The target is a cupin fold metalloprotein of the WbuC family, from the Parcubacteria group.

Target sequence: MPFTVIDDKLMNDVTAAAQNSSRRRSLYNFHTGNEDKVHRMLNVIEPDSYIQPHKHEDPDKVEVFIPLRGKLLMVIFADDGRIAEHIVIKAGETSPWGVEVPPKTWHMTLALEPDTAVYEVVEGPWDPTTHKKYPTWAPPEDDKEAAKAFIAKIRQELMLY

Starting nanobody, numbered sequentially along the chain: QVQLVETGGGLVQAGGSLRLSCAASGSSFRRLNMGWFRQAPGKEREFVATISKDGKNTYYADSVKGRFTISRDNGKNMVYLQMHSLKPEDTAIYYCAASFELLATRPIDYHYWGQGTQVTVSS

Structure prediction before any mutation:
Amino acid sequence: MPFTVIDDKLMNDVTAAAQNSSRRRSLYNFHTGNEDKVHRMLNVIEPDSYIQPHKHEDPDKVEVFIPLRGKLLMVIFADDGRIAEHIVIKAGETSPWGVEVPPKTWHMTLALEPDTAVYEVVEGPWDPTTHKKYPTWAPPEDDKEAAKAFIAKIRQELMLY
Amino acid sequence: QVQLVETGGGLVQAGGSLRLSCAASGSSFRRLNMGWFRQAPGKEREFVATISKDGKNTYYADSVKGRFTISRDNGKNMVYLQMHSLKPEDTAIYYCAASFELLATRPIDYHYWGQGTQVTVSS
Repeated sequence: MPFTVIDDKLMNDVTAAAQNSSRRRSLYNFHTGNEDKVHRMLNVIEPDSYIQPHKHEDPDKVEVFIPLRGKLLMVIFADDGRIAEHIVIKAGETSPWGVEVPPKTWHMTLALEPDTAVYEVVEGPWDPTTHKKYPTWAPPEDDKEAAKAFIAKIRQELMLY
Repeated sequence: QVQLVETGGGLVQAGGSLRLSCAASGSSFRRLNMGWFRQAPGKEREFVATISKDGKNTYYADSVKGRFTISRDNGKNMVYLQMHSLKPEDTAIYYCAASFELLATRPIDYHYWGQGTQVTVSS
């Protein structure tokens, strides 16, 4: 078969890895080189997984998020860390179906249901030193207590208990 | 689900060569990026080498560049680590590992691990 298929086996394998990960998520890369022009990923995310708010600037990159399963919260922040916009996307519902995040935009991804699976596309090439920029108003991923508190604050502010 | 079994470890004199093999069982091998890690007594598990699932891209720790080569045979579900110019500092348990993440270098990025094979380099 000439297609690369997103099938139940792939979904299940990546989900099991996410459930057993200390980061509480697992990212499958469809591309095979960091120099590839188009990066495509399957990201399975548990609700307690903290993906640090970030932006893609210098290089500027557009990123696409399409949930395949579960329920995804996307948040856009102002430069000072105030929530500027948010959207909830439930996979398999009518609307909304997904979002694009433009370059230079502070954003955060949060799963609202167990085993939320997201098809993501971002521009390449990938360089770990330039790919993501991090804000001062959000905790680093390795501060687990602050990260948990940050997630709780976002949920409370948006009334998404 | 994949299970990984390393073979080929042993005792070798400094300057010598050794080839480690990792047999993968399970249906997901072609979807997995593969890596080798090592752990010396009293030290943290450290990255050695990684290879993309299609075999076309590799990345090495600075300490082994030019001496070690990672390869894979997707027809046989095998991963190899060819080691040349071995030094006493290379003495460690070597682990085969697998990840869905491309060219990952941290142990936390790897989802499946073998039991390890001992490599001892004598002076």

Nothing here is measured in a lab: the structures are predicted, and each effect is judged by how a model scores the interface.

The first candidate is F100I/L102I, in the binder's CDR3. F100 lies against target D13, V14, A17 and Y28, while L102 contacts target N29, H31, T32 and G33. Both hydrogen-bond to N29 through their backbones. The pair is far inferior by the score, and the starting design remains the parent. The model finds no convincing placement for the binder, so contacts cannot tell us which edit is responsible.

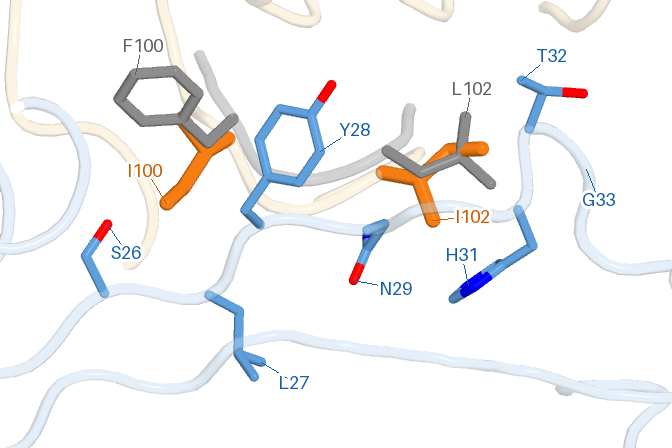
F100I/L102I near target Y28, N29 and T32, with old side chains in gray, new ones in orange and target residues in blue. In every panel, a dashed line is a polar contact in that particular model; the description keeps to bonds found in a majority of the models.

L102V shortens the leucine that rests on target N29 and the H31–G33 loop. This is predicted to stabilize the complex, and the candidate becomes the parent. V102 keeps the backbone bond and the packing on N29 and T32, but leaves H31 and G33. A compact side chain may fit more easily here.

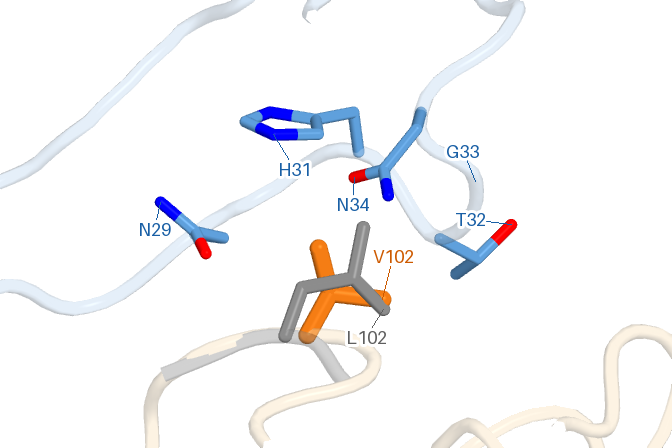
L102V beside target N29, H31, T32 and G33.

R31K/F100L alters the ring at binder position 100 and a CDR1 arginine that forms a salt bridge with target D7 and lies on L10 and Y28. The candidate is expected to hurt badly. K31 loses the bridge despite keeping the charge, and L100 retains V14 and Y28 but not D13 or A17. Shorter reach at either position could explain the result.

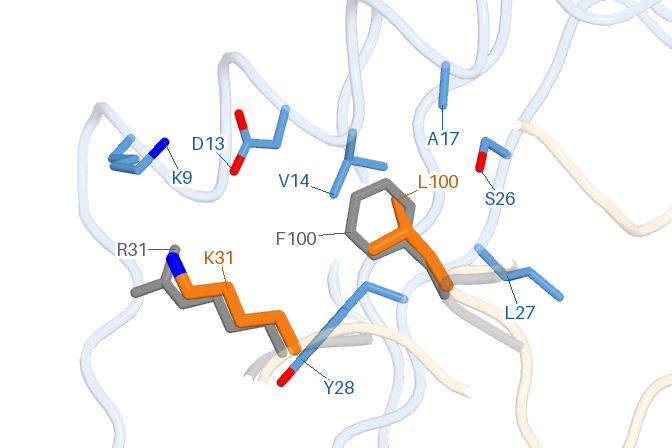
R31K/F100L with target K9, D13, V14, A17 and Y28.

F100G removes the binder side chain that spans target D13, V14, A17 and Y28. It is predicted to destabilize the complex severely, and no reliable binding mode emerges. Glycine probably leaves this largely nonpolar patch uncovered, and may also loosen CDR3.

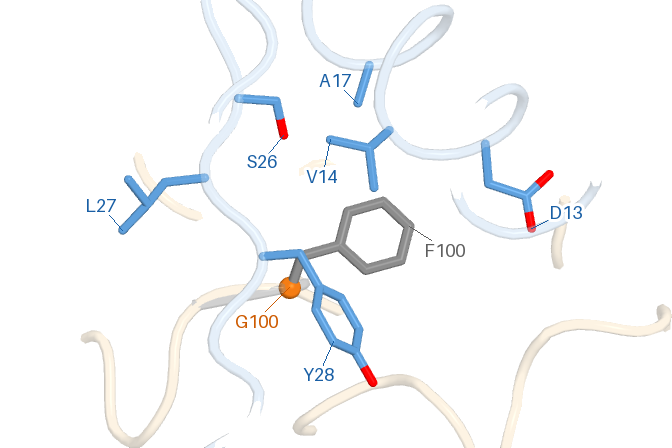
F100G laid onto the parent's pose, near target D13, V14, A17 and Y28.

In CDR2, N57T replaces an asparagine that hydrogen-bonds to the backbone of target T32. By the score, it is inferior to the parent. T57 makes that bond too, so the contacts do not explain the decline.

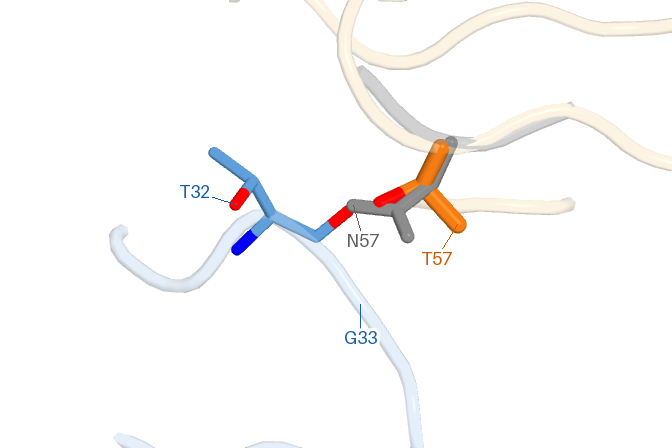
N57T beside target T32 and G33.

F100Y/D109T adds a hydroxyl to the ring on target V14, A17 and Y28, and replaces a CDR3 aspartate that forms a salt bridge with target R23. The pair is superior by the score, and both edits join V102 in the new parent. Y100 keeps those packing partners and the backbone bond to N29, though it leaves D13. T109 only grazes R23, and binder H111 gains contact with target S26. The bridge from position 109 thus seems dispensable, but neither edit can claim the gain alone.

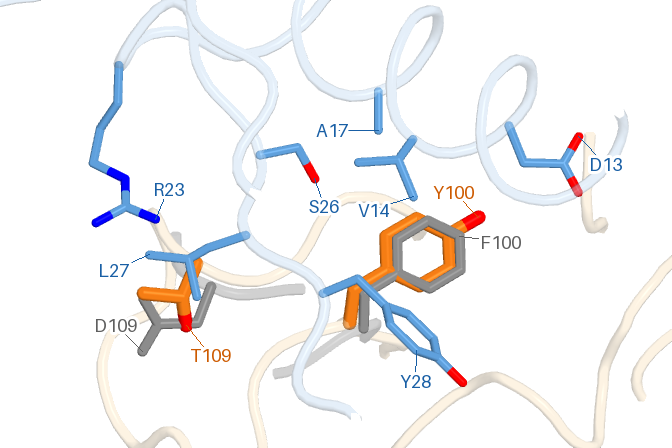
F100Y/D109T with target V14, A17, R23, S26 and Y28.

D54L/L103Y changes a CDR2 aspartate that touches and hydrogen-bonds to target T32, and a CDR3 leucine that skims target N34. This is expected to hurt. Y103 now rests on N34 and binder V102 reaches target H31, but L54 cannot hydrogen-bond through its side chain, and binder N57 also loses its bond to T32. The added packing may not make up for the lost polar contacts.

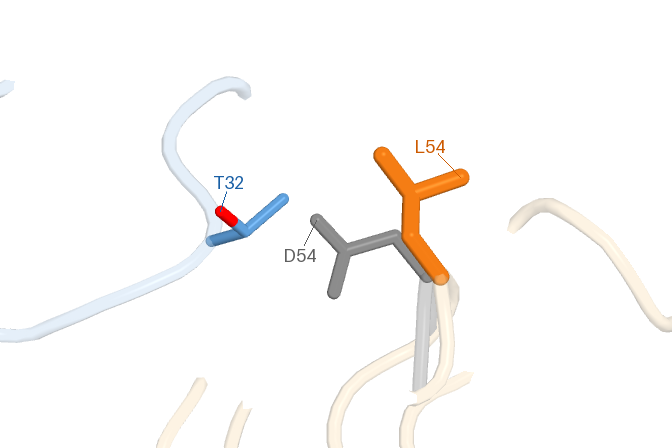
D54L beside target T32.

Y100F/E101K takes the hydroxyl off the ring on target V14, A17 and Y28, and reverses the charge of a CDR3 glutamate that pairs with target R23 and lies on L27. A large destabilization of the complex is predicted. F100 makes its earlier contacts, whereas K101 loses the bridge and hardly reaches L27. A positive charge near R23 is the likelier culprit, though the edits are not separated.

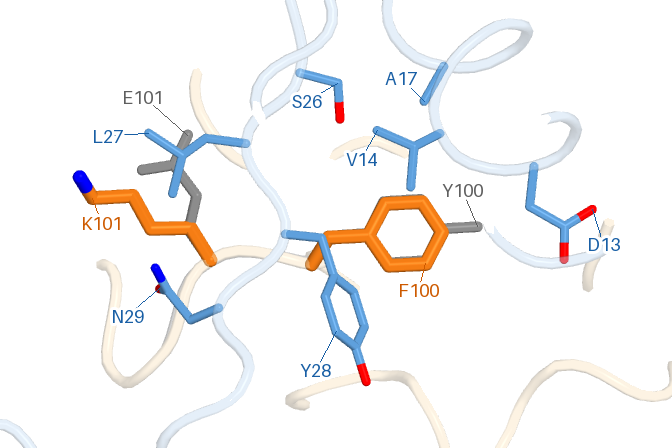
Y100F/E101K with target V14, A17, L27, Y28 and N29.

R31L/E101V puts nonpolar side chains in place of the binder's partners for target D7 and R23. The score rates it far inferior. L31 still touches Y28 and V101 still touches L27, but both salt bridges disappear, and binder Y100 slips off target V14. Packing alone appears a poor substitute for these charge pairs.

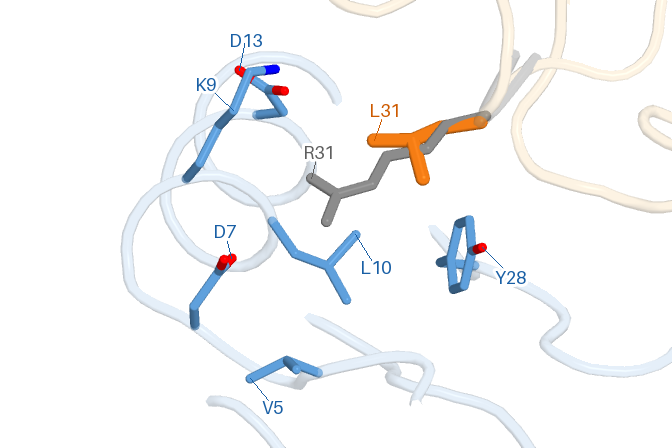
R31L with target D7, L10 and Y28.

K53L replaces a CDR2 lysine that lies along target T32 and hydrogen-bonds to the backbone of N29 and H31. The edit is expected to hurt greatly. Leucine keeps the T32 contact but has no amine to offer the backbone carbonyls, which probably accounts for the loss. Elsewhere, binder R31 leaves target Y28, and Y100 picks up target D13.

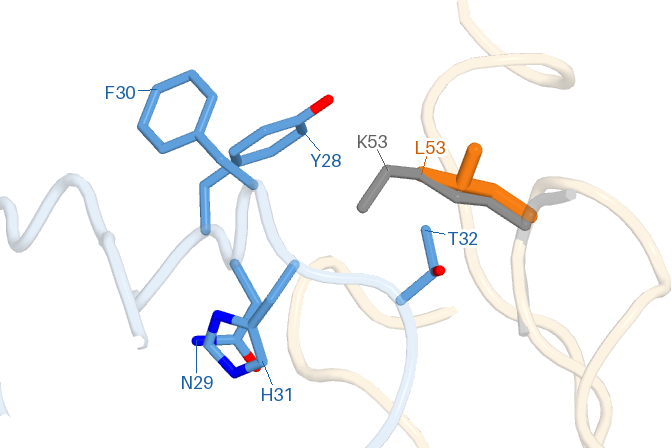
K53L with target N29, F30, H31 and T32.

V102H sets a polar ring where the binder's valine touches target N29 and T32 and bonds to N29 through its backbone. This is predicted to destabilize the complex strongly. H102 contacts N29 and target W126, losing T32 and the backbone bond. Binder E101 gains a backbone bond to target L27, and Y100 trades target V14 for D13. The bulkier residue seems to shift CDR3, consistent with valine outranking leucine.

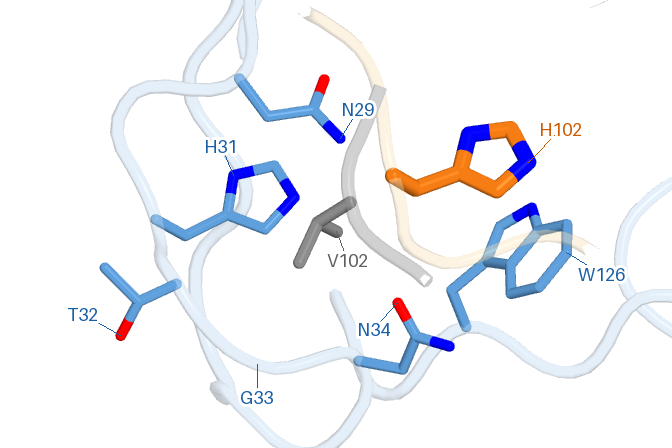
V102H with target N29, T32 and W126.

K53V/R106Y replaces the lysine bonded to the backbone of target N29 and H31, along with a CDR3 arginine close to the like charge of target R23. The candidate is far inferior by the score, and its placement is too uncertain to read contacts from. Given K53L, losing the lysine may be enough, so the value of removing the charge at 106 stays unknown.

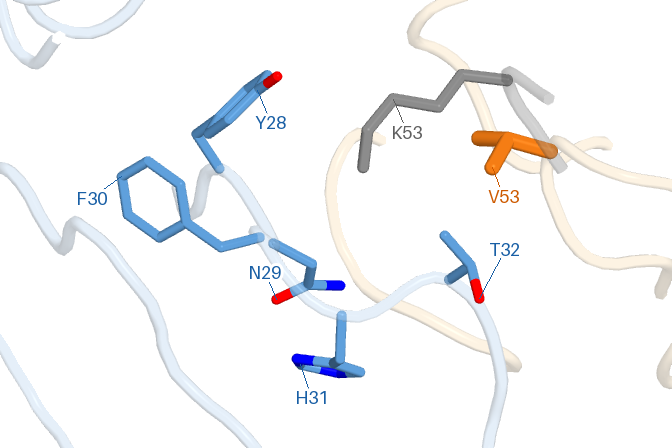
K53V with target N29, H31 and T32.

Y100I exchanges the binder's ring on target V14, A17 and Y28 for a branched aliphatic side chain. It is expected to hurt severely, and the model cannot settle on a complex. Taken with the glycine and leucine candidates, this suggests that the patch needs a broad aromatic face, beyond simple hydrophobicity.

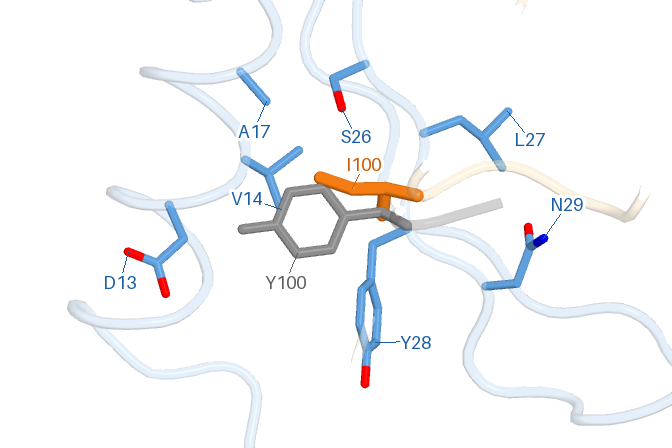
Y100I with target V14, A17, Y28 and N29.

D54N neutralizes the binder aspartate that touches and hydrogen-bonds to target T32. The score is essentially unchanged, and the parent keeps D54. Asparagine preserves both interactions, so hydrogen bonding probably matters more here than charge.

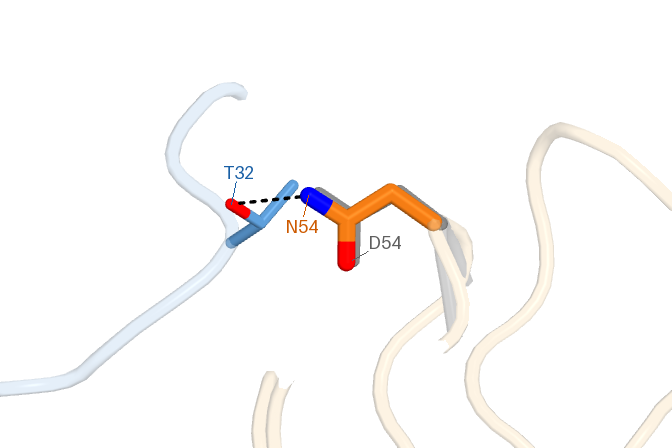
D54N beside target T32.

S28N/S52D alters a CDR1 serine that now only brushes target K9 and D13, and a CDR2 serine resting on target T32. The pair is predicted to destabilize the complex. Both new residues make much the same contacts as the old, and binder Y100 reaches target D13, but binder D54 loses its bond to T32. A second carboxylate so near D54 may disturb the loop.

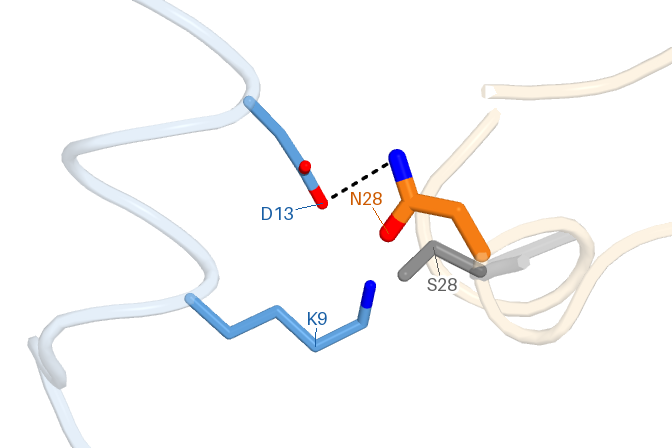
S28N beside target K9 and D13.

R31S/E101Q puts neutral polar residues in place of the binder's salt bridge partners for target D7 and R23. It is inferior by the score. Both bridges go, and the new side chains make only glancing contact. Binder S28 gains a bond to target K9, while K53 loses its bond to target H31. The decline is milder than with R31L/E101V, perhaps because polar groups suit these charged surroundings better.

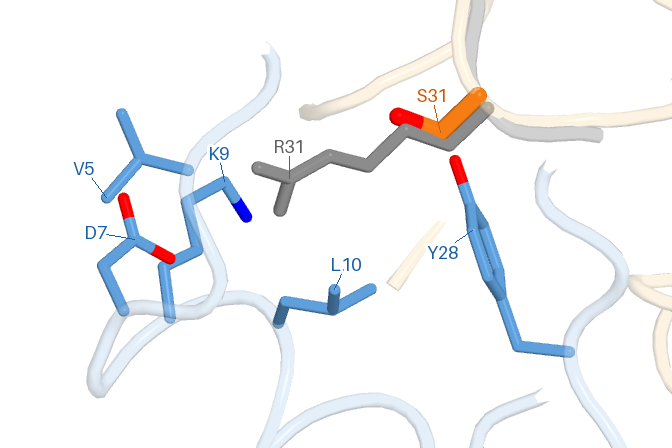
R31S with target D7, K9, L10 and Y28.

E101S shortens and neutralizes the binder glutamate that pairs with target R23 and lies on L27. This too is expected to hurt. Serine hydrogen-bonds to the backbone of L27 but gives up the bridge and the packing. With no other edit present, the result points to the glutamate's charge and reach as useful in their own right.

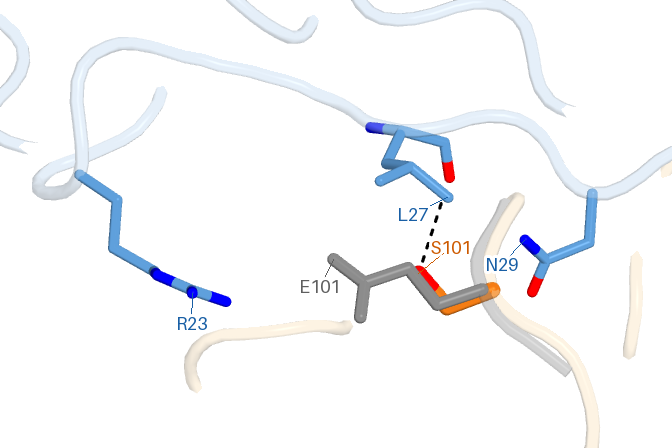
E101S with target R23, L27 and N29.

The best design overall carries F100Y, L102V and D109T. It is far superior to the start by the score, and its interface is predicted with confidence.

Final sequence: QVQLVETGGGLVQAGGSLRLSCAASGSSFRRLNMGWFRQAPGKEREFVATISKDGKNTYYADSVKGRFTISRDNGKNMVYLQMHSLKPEDTAIYYCAASYEVLATRPITYHYWGQGTQVTVSS

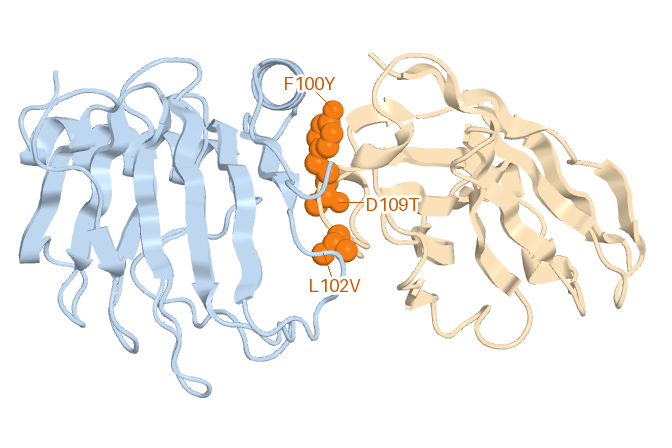
The whole final complex, with the target in pale blue, the binder in pale orange and the side chains that differ from the start as orange spheres.

The predictions favor a binder whose CDR3 lays an aromatic ring at position 100 over target V14, A17 and Y28, with a compact nonpolar residue at 102 and backbone bonds from both to target N29. Between them, they favor glutamate at 101 for target R23, while the bridge from 109 can be spared. In CDR2, they favor lysine at 53 for the backbone of target N29 and H31, aspartate or asparagine at 54 for T32, and asparagine over threonine at 57. Arginine at binder position 31, paired with target D7, looks worth keeping, although it is never changed alone.

The choices to avoid, by these predictions, are glycine or aliphatic residues at 100, a bulky ring such as histidine at 102, and nonpolar replacements for K53. Every candidate that gives up the negative charge at 101 also falls below its parent.